Sequence changes in a minibinder against biphenyl 2,3-dioxygenase

The target was biphenyl 2,3-dioxygenase from Cyanophyceae.

Target sequence: MPLLIAGLWLTGIGCAPAWAAPAVALSQQTPVEVAVELGTTSGELRFVPNQLTFEAGKRYKLRLSNNSPTKHYFTAKDFADAIWSQKVDAGNVEVKGAIHELELRPNTVADWVFVPVRSGKYTLRCTVPGHQAAGMTGEILIQ

Starting binder sequence: MRLKFDIRVRAKNGIVLRFNLFAEEEDGKLVFYNENGEPIAYAKSLEDFKEIVKEKGFEILELEEV

Structure prediction before any mutation:
């Protein structure tokens, strides 16, 4: 009788997905959700809230909403330079990477997904003519 | 040679986004990158790139080499 050579198949179960709770890749984290309103439904020229605080190294989804009667800008140039921007979702389209400025017309929503990198205080303003002068400003803190 | 563009686009819901893009020539074609350095389009020309952006659902409001 011929000797059958049984091939041993090692299913190479290499150990060890590393247990890495706080070291999970940032793009795989569930983002912390934060919201800001651009203007008020009654037409007040302000951000709500006008102070935003983010922790460096955490992944966020910032929901920007304009439920006011006029268009508004989310302009925060130094903040945009202090984050790693994954994407902005706007009406079933997305822009991957950094955004310098968003303009939201009434009844629109955008979601900005990012990881803050550089700690600091950054100015937020609405750049529609007259709105910043009327007090439509804010502060973004990355700590 | 790396080109830099400032672009402003309108999404279908009317939101306007402003950002920078970078382009490099490779083998007679253009590769466009975002500010993270990720490739986002492979185009025959700048005009071809404009059509690609339009096909993605954007209206180009401004596109300027800077």
């Amino acid at each position: 009788m011929p000797l059958l050579i049984a091939g041993l198949w090692l299913t190479g179960i290499g150990c060890a997905p590393a247990w890495a709770a706080p070291a999970v890749a940032l793009s795989q984290q569930t983002p912390v959700e934060v919201a800001v309103e651009l203007g008020t439904t009654s037409g007040e020229l302000r951000f709500v809230p006008n102070q935003l605080t983010f922790e460096a190294g955490k992944r966020y989804k910032l929901r920007l909403s304009n439920n006011s009667p006029t268009k508004h800008y989310f302009t925060a140039k130094d903040f945009a330079d202090a984050i790693w921007s994954q994407k902005v979702d706007a009406g079933n389209v997305e822009v991957k990477g950094a955004i310098h400025e968003l303009e939201l017309r009434p009844n629109t929503v955008a979601d900005w997904v990012f990881v803050p990198v550089r700690s600091g205080k950054y100015t937020l303003r609405c750049t529609v003519p007259g709105h910043q002068a009327a007090g439509m400003t804010g502060e973004i803190l990355i700590q | 040679m790396r080109l830099k563009f400032d672009i402003r686009v309108r999404a279908k819901n009317g939101i306007v986004l402003r950002f920078n893009l970078f382009a490099e020539e490779e083998d007679g074609k253009l590769v466009f990158y975002n500010e993270n350095g990720e490739p986002i389009a492979y185009a025959k020309s700048l005009e071809d790139f404009k059509e690609i952006v339009k096909e993605k659902g954007f209206e180009i409001l401004e596109l300027e080499e800077v």

Every statement about binding rests on a prediction of the interface, with structures and outcomes alike computed rather than measured.

Candidate 1 was p.Val16Tyr + p.Arg18Leu, in the binder's second strand. Val16 had lain against target Glu103 and paired with its backbone, while Arg18 had made backbone hydrogen bonds to target His100 and Glu101. The candidate ranked far worse than the parent, meaning the best design so far, here the starting sequence. No reliable binding geometry emerged. Added bulk or the loss of a positive charge beside target glutamates may have disturbed the strand pairing.

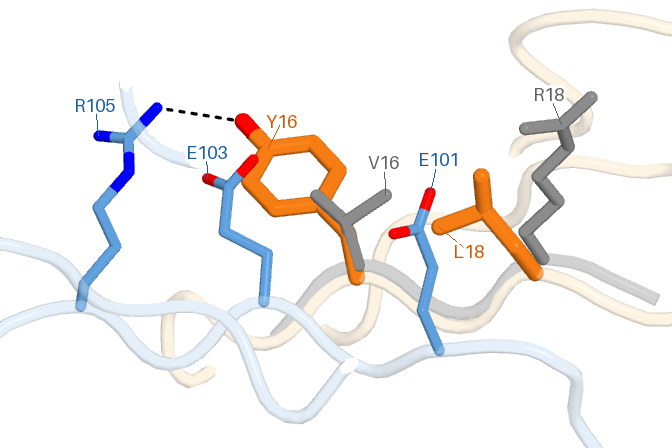
Changes p.Val16Tyr + p.Arg18Leu, with old side chains in gray, new ones in orange and target Glu101, Glu103 and Arg105 in blue. In every panel, a dashed line is a polar contact in that particular model; some don't hold up in repeat predictions, and the text doesn't count them.

Candidate 2, p.Phe19Arg, replaced a second-strand ring that rested on target Val95 and Ile99. The calculation strongly disfavored it, and the binder could not be placed with confidence. A charged side chain was probably a poor partner for these two hydrocarbon residues.

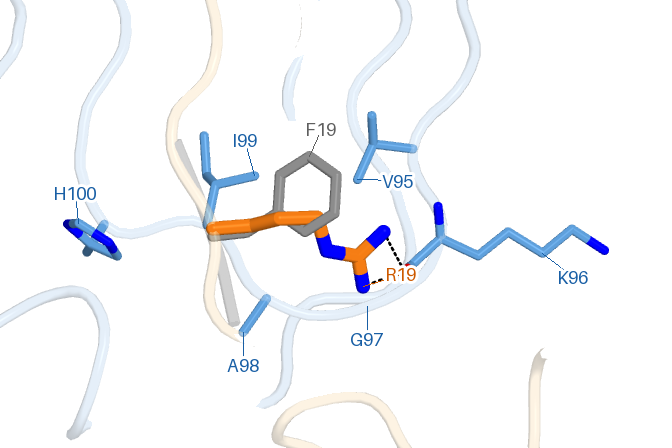
Change p.Phe19Arg beside target residues Val95 to His100.

Candidate 3 combined p.Ile15Thr + p.Leu17Phe + p.Asn36Lys. On the second strand, Ile15 had nestled among target Ala90, Leu104, Thr108 and Ala110, and Leu17 had met target Val88 and Val95. Loop residue Asn36 had touched target Trp84 and hydrogen-bonded to the Ser85 backbone. The combination was predicted to be very harmful and gave no dependable complex. A smaller, polar threonine or a bulkier phenylalanine could have spoiled the nonpolar fit, although the lysine could also have contributed.

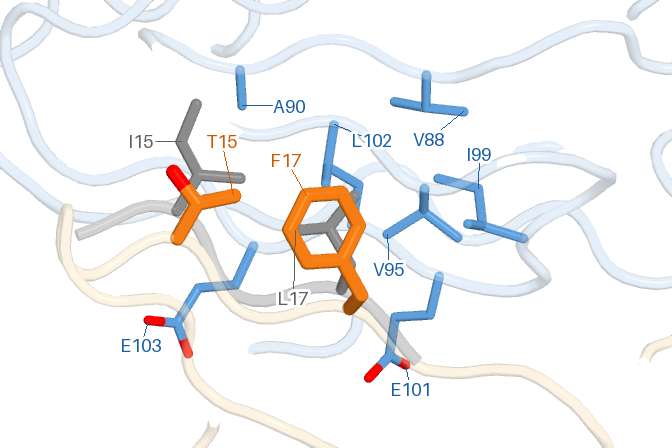
Changes p.Ile15Thr + p.Leu17Phe among target residues including Val88, Ala90, Val95 and Leu102.

In candidate 4, p.Lys56Met altered a helix residue that only grazed target Val93. It ranked far worse, with the binder's position left uncertain. So marginal a contact did not explain so large an effect.

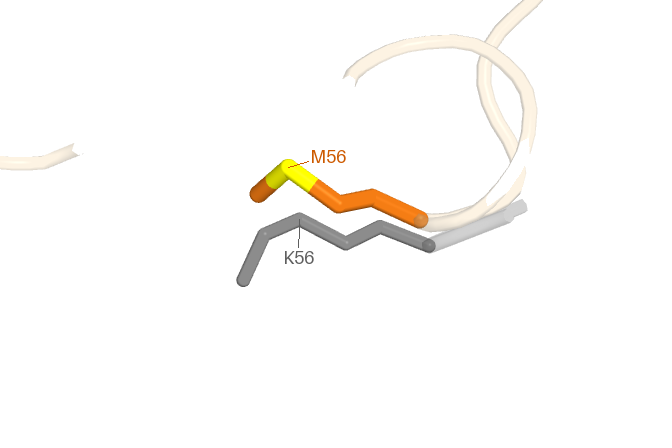
Change p.Lys56Met, with no target residue near enough to draw.

Candidate 5 carried p.Ala11Gly + p.Lys56Arg + p.Phe58His. First-strand Ala11 had brushed target Ala90 and Val93, Lys56 had brushed the same valine, and fifth-strand Phe58 had covered target Val93 and Val95. The calculation disfavored this set. His58 kept only the Val93 contact, Gly11 lightly touched target Asn92 and Val93, and Arg56 had no lasting partner. Elsewhere, binder Lys12 engaged target Asn92 and binder Leu17 reached target Leu102, while binder Glu35 stopped resting on target His100. These gains may not have offset a more polar ring beside the valines and a more flexible strand.

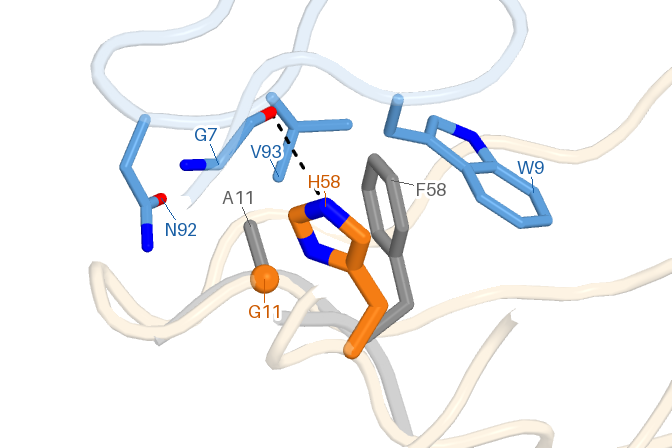
Changes p.Ala11Gly + p.Phe58His near target Gly7, Trp9, Asn92 and Val93, with the parent superposed on the new pose.

Candidate 6, p.Asn13Ser, shortened a loop residue that skimmed target Ala90, Gly91, Arg105, Thr108 and Val109. It was predicted to be harmless, ranking about level with the parent, and was not kept. Ser13 hydrogen-bonded to the backbone of target Ala90, and binder Leu17 gained contact with target Leu102. The new bond may simply have replaced one to water.

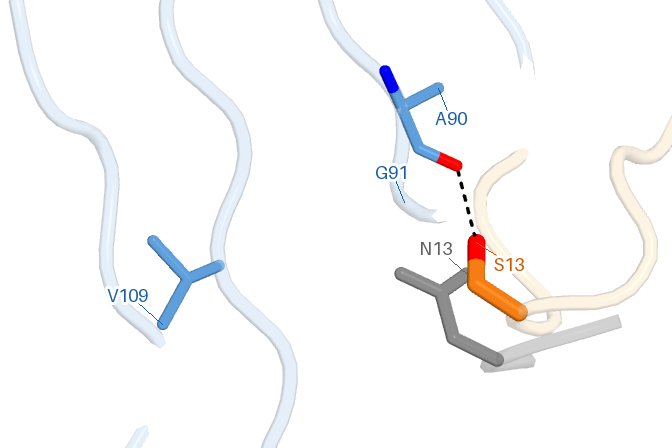
Change p.Asn13Ser with target Ala90, Gly91 and Val109.

Candidate 7 was p.Asn20Ile + p.Phe58Leu. Second-strand Asn20 had leaned on target His100, and Phe58 on target Val93 and Val95. This pair ranked better and became the parent. Ile20 still met His100, and Leu58 retained Val93. Isoleucine suits strands better than asparagine and may have steadied the pairing edge, while leucine kept position 58 nonpolar, but neither change was tested alone.

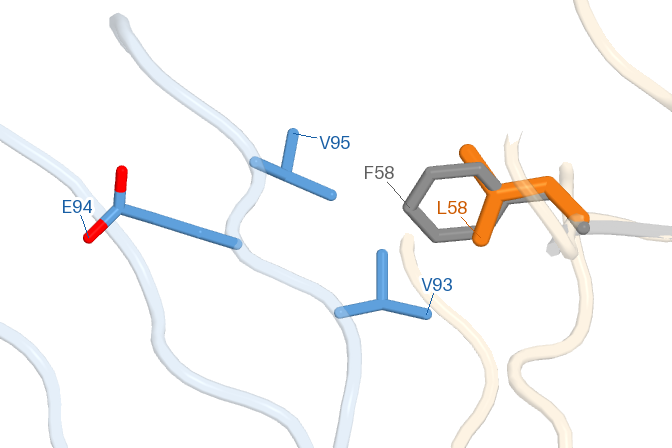
Change p.Phe58Leu with target Val93, Glu94 and Val95.

Candidate 8 introduced p.Asn13Phe + p.Val16Tyr. Asn13 had made glancing contact with target Ala90, Gly91, Thr108 and Val109, and Val16 had paired with target Glu103. It was strongly disfavored by the calculation, which found no convincing docked arrangement. Tyr16 also occurred in candidate 1, suggesting that a large ring fitted poorly there, although it had a companion change both times.

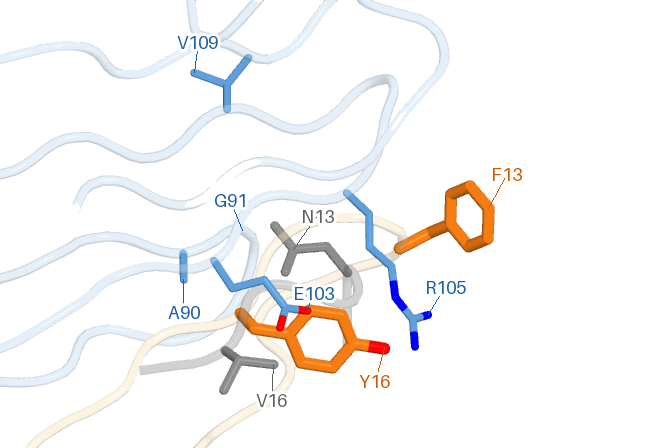
Changes p.Asn13Phe + p.Val16Tyr superposed on the parent's pose, with target Ala90, Gly91, Glu103, Arg105 and Val109.

In candidate 9, p.Arg8Lys + p.Phe19Arg altered the first-strand arginine that formed a salt bridge with target Glu101 and the ring over target Val95 and Ile99. The result ranked far worse, and its contacts could not be assigned reliably. Arg19 had been damaging alone and probably sufficed here, leaving the effect of Lys8 unknown.

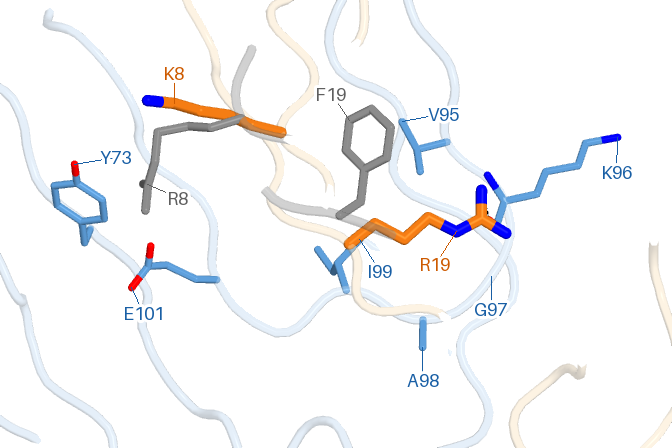
Changes p.Arg8Lys + p.Phe19Arg near target residues including Tyr73, Val95, Ile99 and Glu101.

Candidate 10 was p.Val16His + p.Ile20Tyr + p.Glu35Ile. Val16 had paired with target Glu103 and Ile20 had touched target His100. Loop residue Glu35 had contacted target Ala98 and His100, hydrogen-bonding to the latter. The set was predicted to be harmful. His16 kept the pairing and added a hydrogen bond to Glu103, Tyr20 stayed on His100, and Ile35 retained only Ala98. Binder Asp6 bonded to target His100, binder Ile15 exchanged target Ala110 for Leu102, and binder Leu17 reached target Ala90. Losing the Glu35 bond or two strand-favoring branched residues may have outweighed these additions.

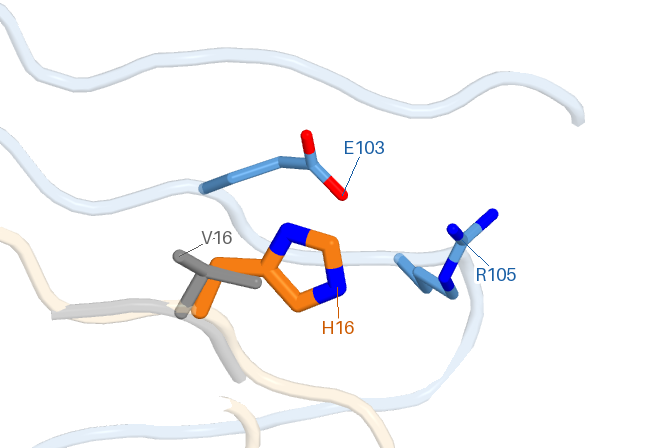
Change p.Val16His with target Glu103 and Arg105.

Candidate 11 applied p.Phe19Arg alone to the parent from candidate 7, where the ring still lay on target Val95 and Ile99. It ranked far worse and yielded no trustworthy placement. Binder Ile20 and Leu58 apparently did not compensate for a charge on this nonpolar patch.

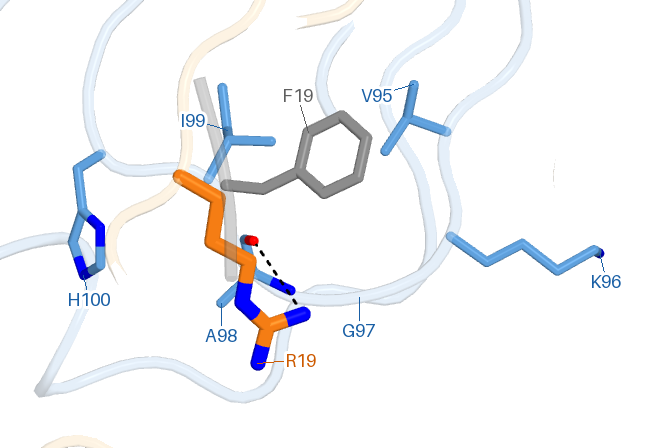
Change p.Phe19Arg alongside the target segment from Val95 to His100.

Candidate 12 carried p.Arg8Leu + p.Leu17Met + p.Glu38Lys. Arg8 had formed the salt bridge to target Glu101, Leu17 had contacted target Val88, Val95 and Leu102, and loop residue Glu38 had grazed target Lys96. The calculation heavily disfavored it and left the binding mode unresolved. Removing the salt bridge, loosening the hydrophobic fit and placing one lysine near another were all plausible causes.

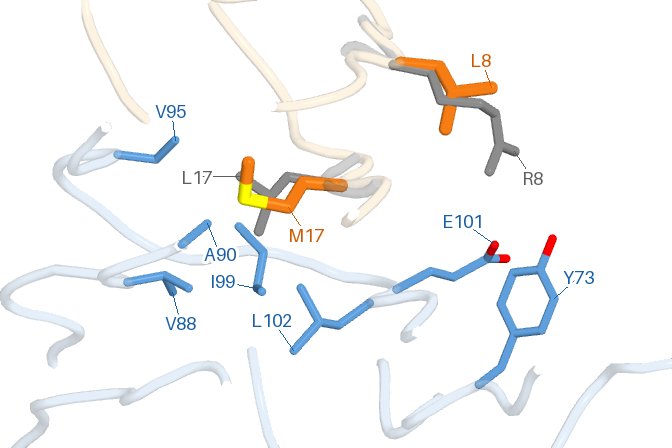
Changes p.Arg8Leu + p.Leu17Met near target residues including Val88, Val95, Glu101 and Leu102.

Candidate 13, p.Ile40Leu, altered a fourth-strand residue with no persistent target contact. It was predicted to be helpful and was carried forward. Leu40 also stayed off the target, while binder Leu17 lost contact with target Val88 and binder Glu35 with target Ala98. The contacts did not explain the gain, which may have arisen within the binder's own fold.

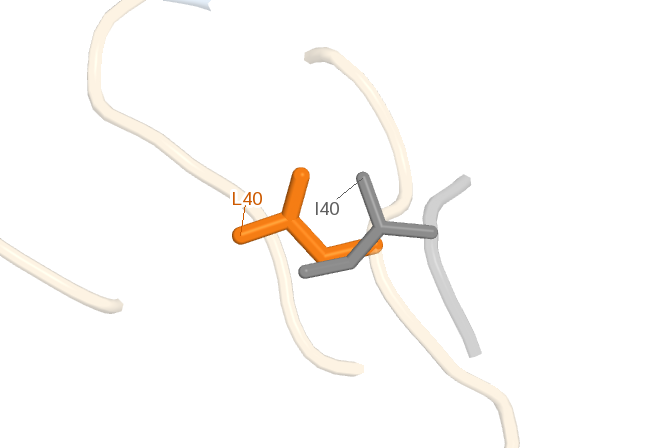
Change p.Ile40Leu, with no target residue within drawing range.

Candidate 14 combined p.Phe5Tyr + p.Leu46Tyr + p.Val53Ala, one position in the first strand and two in the helix, none in regular contact with the target. The calculation favored it, and it became the parent. The new residues likewise made no sustained target contact. An indirect effect on the scaffold was possible, but no single change could be credited.

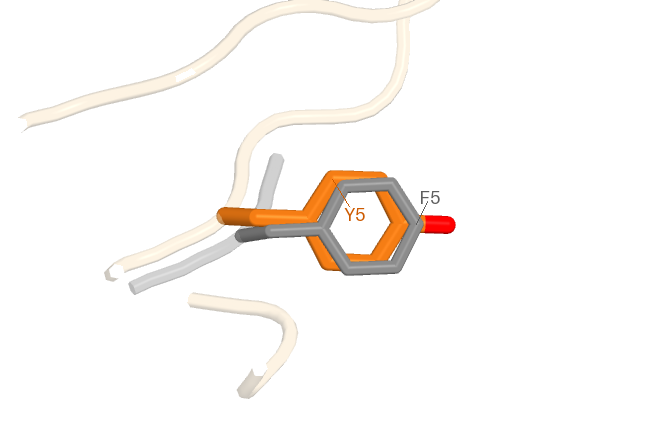
Change p.Phe5Tyr, with no target residue close enough to show.

Candidate 15 was p.Gly14Gln + p.Arg18Ser, both in the second strand. Gly14 had skimmed target Glu103 and Arg105, while Arg18 had paired with target His100 and Glu101 and lain against the glutamate. It ranked far worse. Gln14 gained a backbone bond to target Arg105 and contact with Thr108, whereas Ser18 kept its backbone bonds but no longer rested on Glu101. Arginine's length or charge may have mattered, though a need for glycine at position 14 was not excluded.

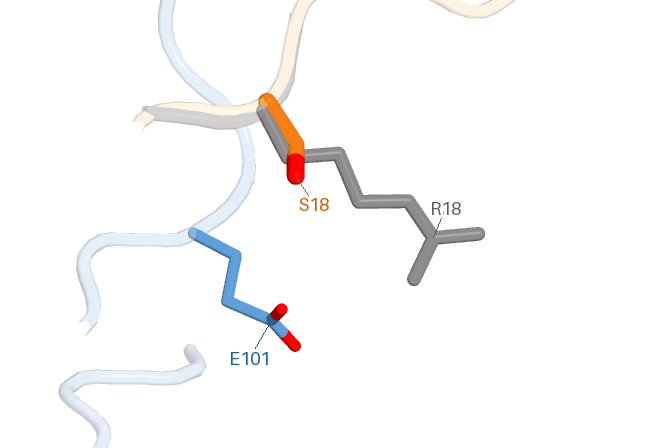
Change p.Arg18Ser with target Glu101.

Candidate 16 made p.Phe19Arg in the parent from candidate 14, replacing the ring on target Val95 and Ile99. The change was predicted to be very harmful. This time a pose was obtained, in which Arg19 touched both residues and hydrogen-bonded to the backbone of target Lys96 and Ala98. Binder Asn13 and Glu35 also gained contact with target Gly91 and Ala98, respectively. The added bonds probably failed to repay the cost of partly removing a charge from water.

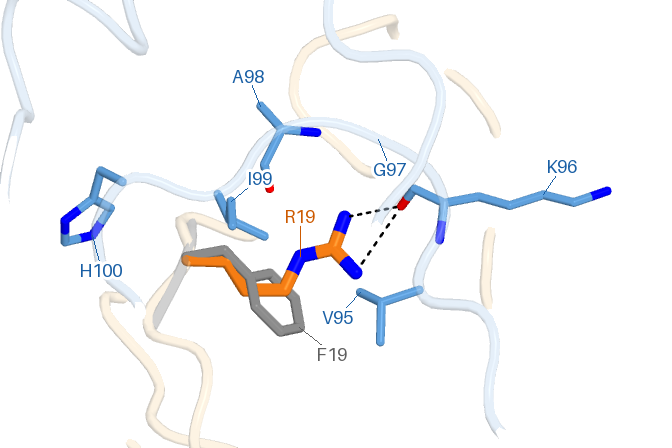
Change p.Phe19Arg with target Val95, Lys96, Gly97, Ala98, Ile99 and His100.

In candidate 17, p.Arg18Val + p.Glu38Ser replaced the arginine paired with target His100 and Glu101 and a glutamate that by then rested on target Lys96. The calculation strongly disfavored the pair. Val18 preserved the backbone bonds and the Glu101 contact, Ser38 lost touch with the target, and binder Asn34 reached target Gly97. Each change removed a charge beside an opposite one on the target, so weaker electrostatic attraction was a likely reason.

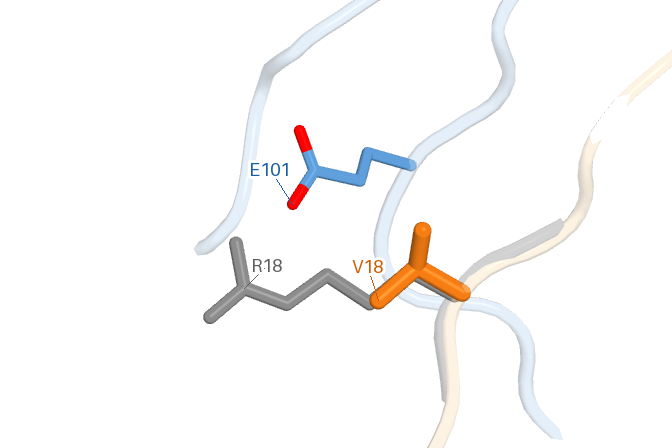
Change p.Arg18Val with target Glu101.

Candidate 18 was p.Ile15Leu + p.Val16Ala + p.Glu35Ala. Ile15 had sat among target Ala90, Leu104, Thr108 and Ala110, Val16 had paired with target Glu103, and Glu35 had bonded to target His100 near the like-charged Asp81. It ranked far worse. Leu15 traded target Thr108 for Leu102, Ala16 kept its Glu103 contacts, and Ala35 merely brushed target Ala98. Binder Arg10 gained a salt bridge to target Glu103 and contact with Arg105, and binder Arg18 replaced Ile20 against target His100. The lost hydrogen bond or the removal of two branched strand residues may have outweighed any relief of repulsion.

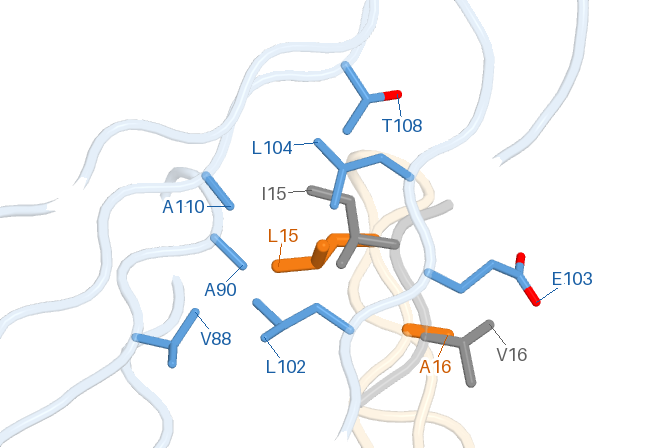
Changes p.Ile15Leu + p.Val16Ala near target residues including Ala90, Leu102, Glu103, Leu104 and Thr108.

The best design overall was candidate 14, which ranked far better than the start and carried p.Phe5Tyr + p.Asn20Ile + p.Ile40Leu + p.Leu46Tyr + p.Val53Ala + p.Phe58Leu.

Final binder sequence: MRLKYDIRVRAKNGIVLRFILFAEEEDGKLVFYNENGEPLAYAKSYEDFKEIAKEKGLEILELEEV

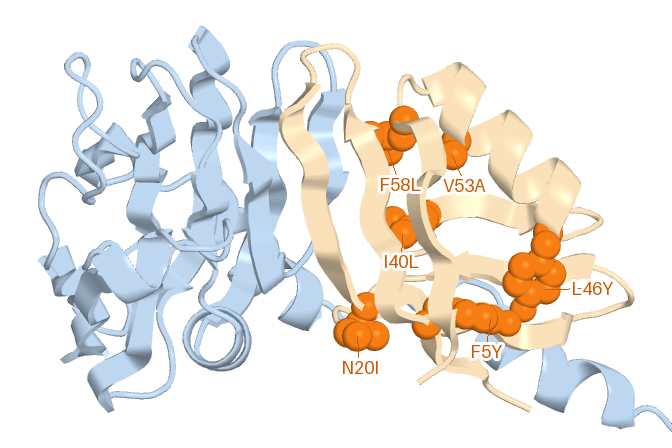
The final complex, with the target in pale blue, the binder in pale orange and side chains that differ from the start as orange spheres.

The predictions favored a binder whose second strand paired with target His100, Glu101 and Glu103 through the backbone of Val16 and Arg18. Nonpolar side chains carried the neighboring surface: binder Ile15 by target Ala90 and Leu104, binder Leu17 and Phe19 over target Val95 and Ile99, binder Ile20 on target His100, and binder Leu58 on target Val93 and Val95. Around these, the preferred design kept binder Arg8 and Arg18 by target Glu101, binder Glu38 by target Lys96, and hydrogen bonds from binder Asn34, Glu35 and Asn36 to target Lys96, His100 and Ser85, respectively.

The changes most clearly disfavored were arginine at binder position 19 and methionine at position 56, each tested alone. Replacing binder Ile15, Val16 or Arg18 also ranked poorly, though only ever in combination with other changes. Extra hydrogen bonds did not reliably improve predicted binding. The calculation instead favored preserving the paired strand and its complementary charges while adjusting nonpolar contacts beside it and scaffold positions away from the target.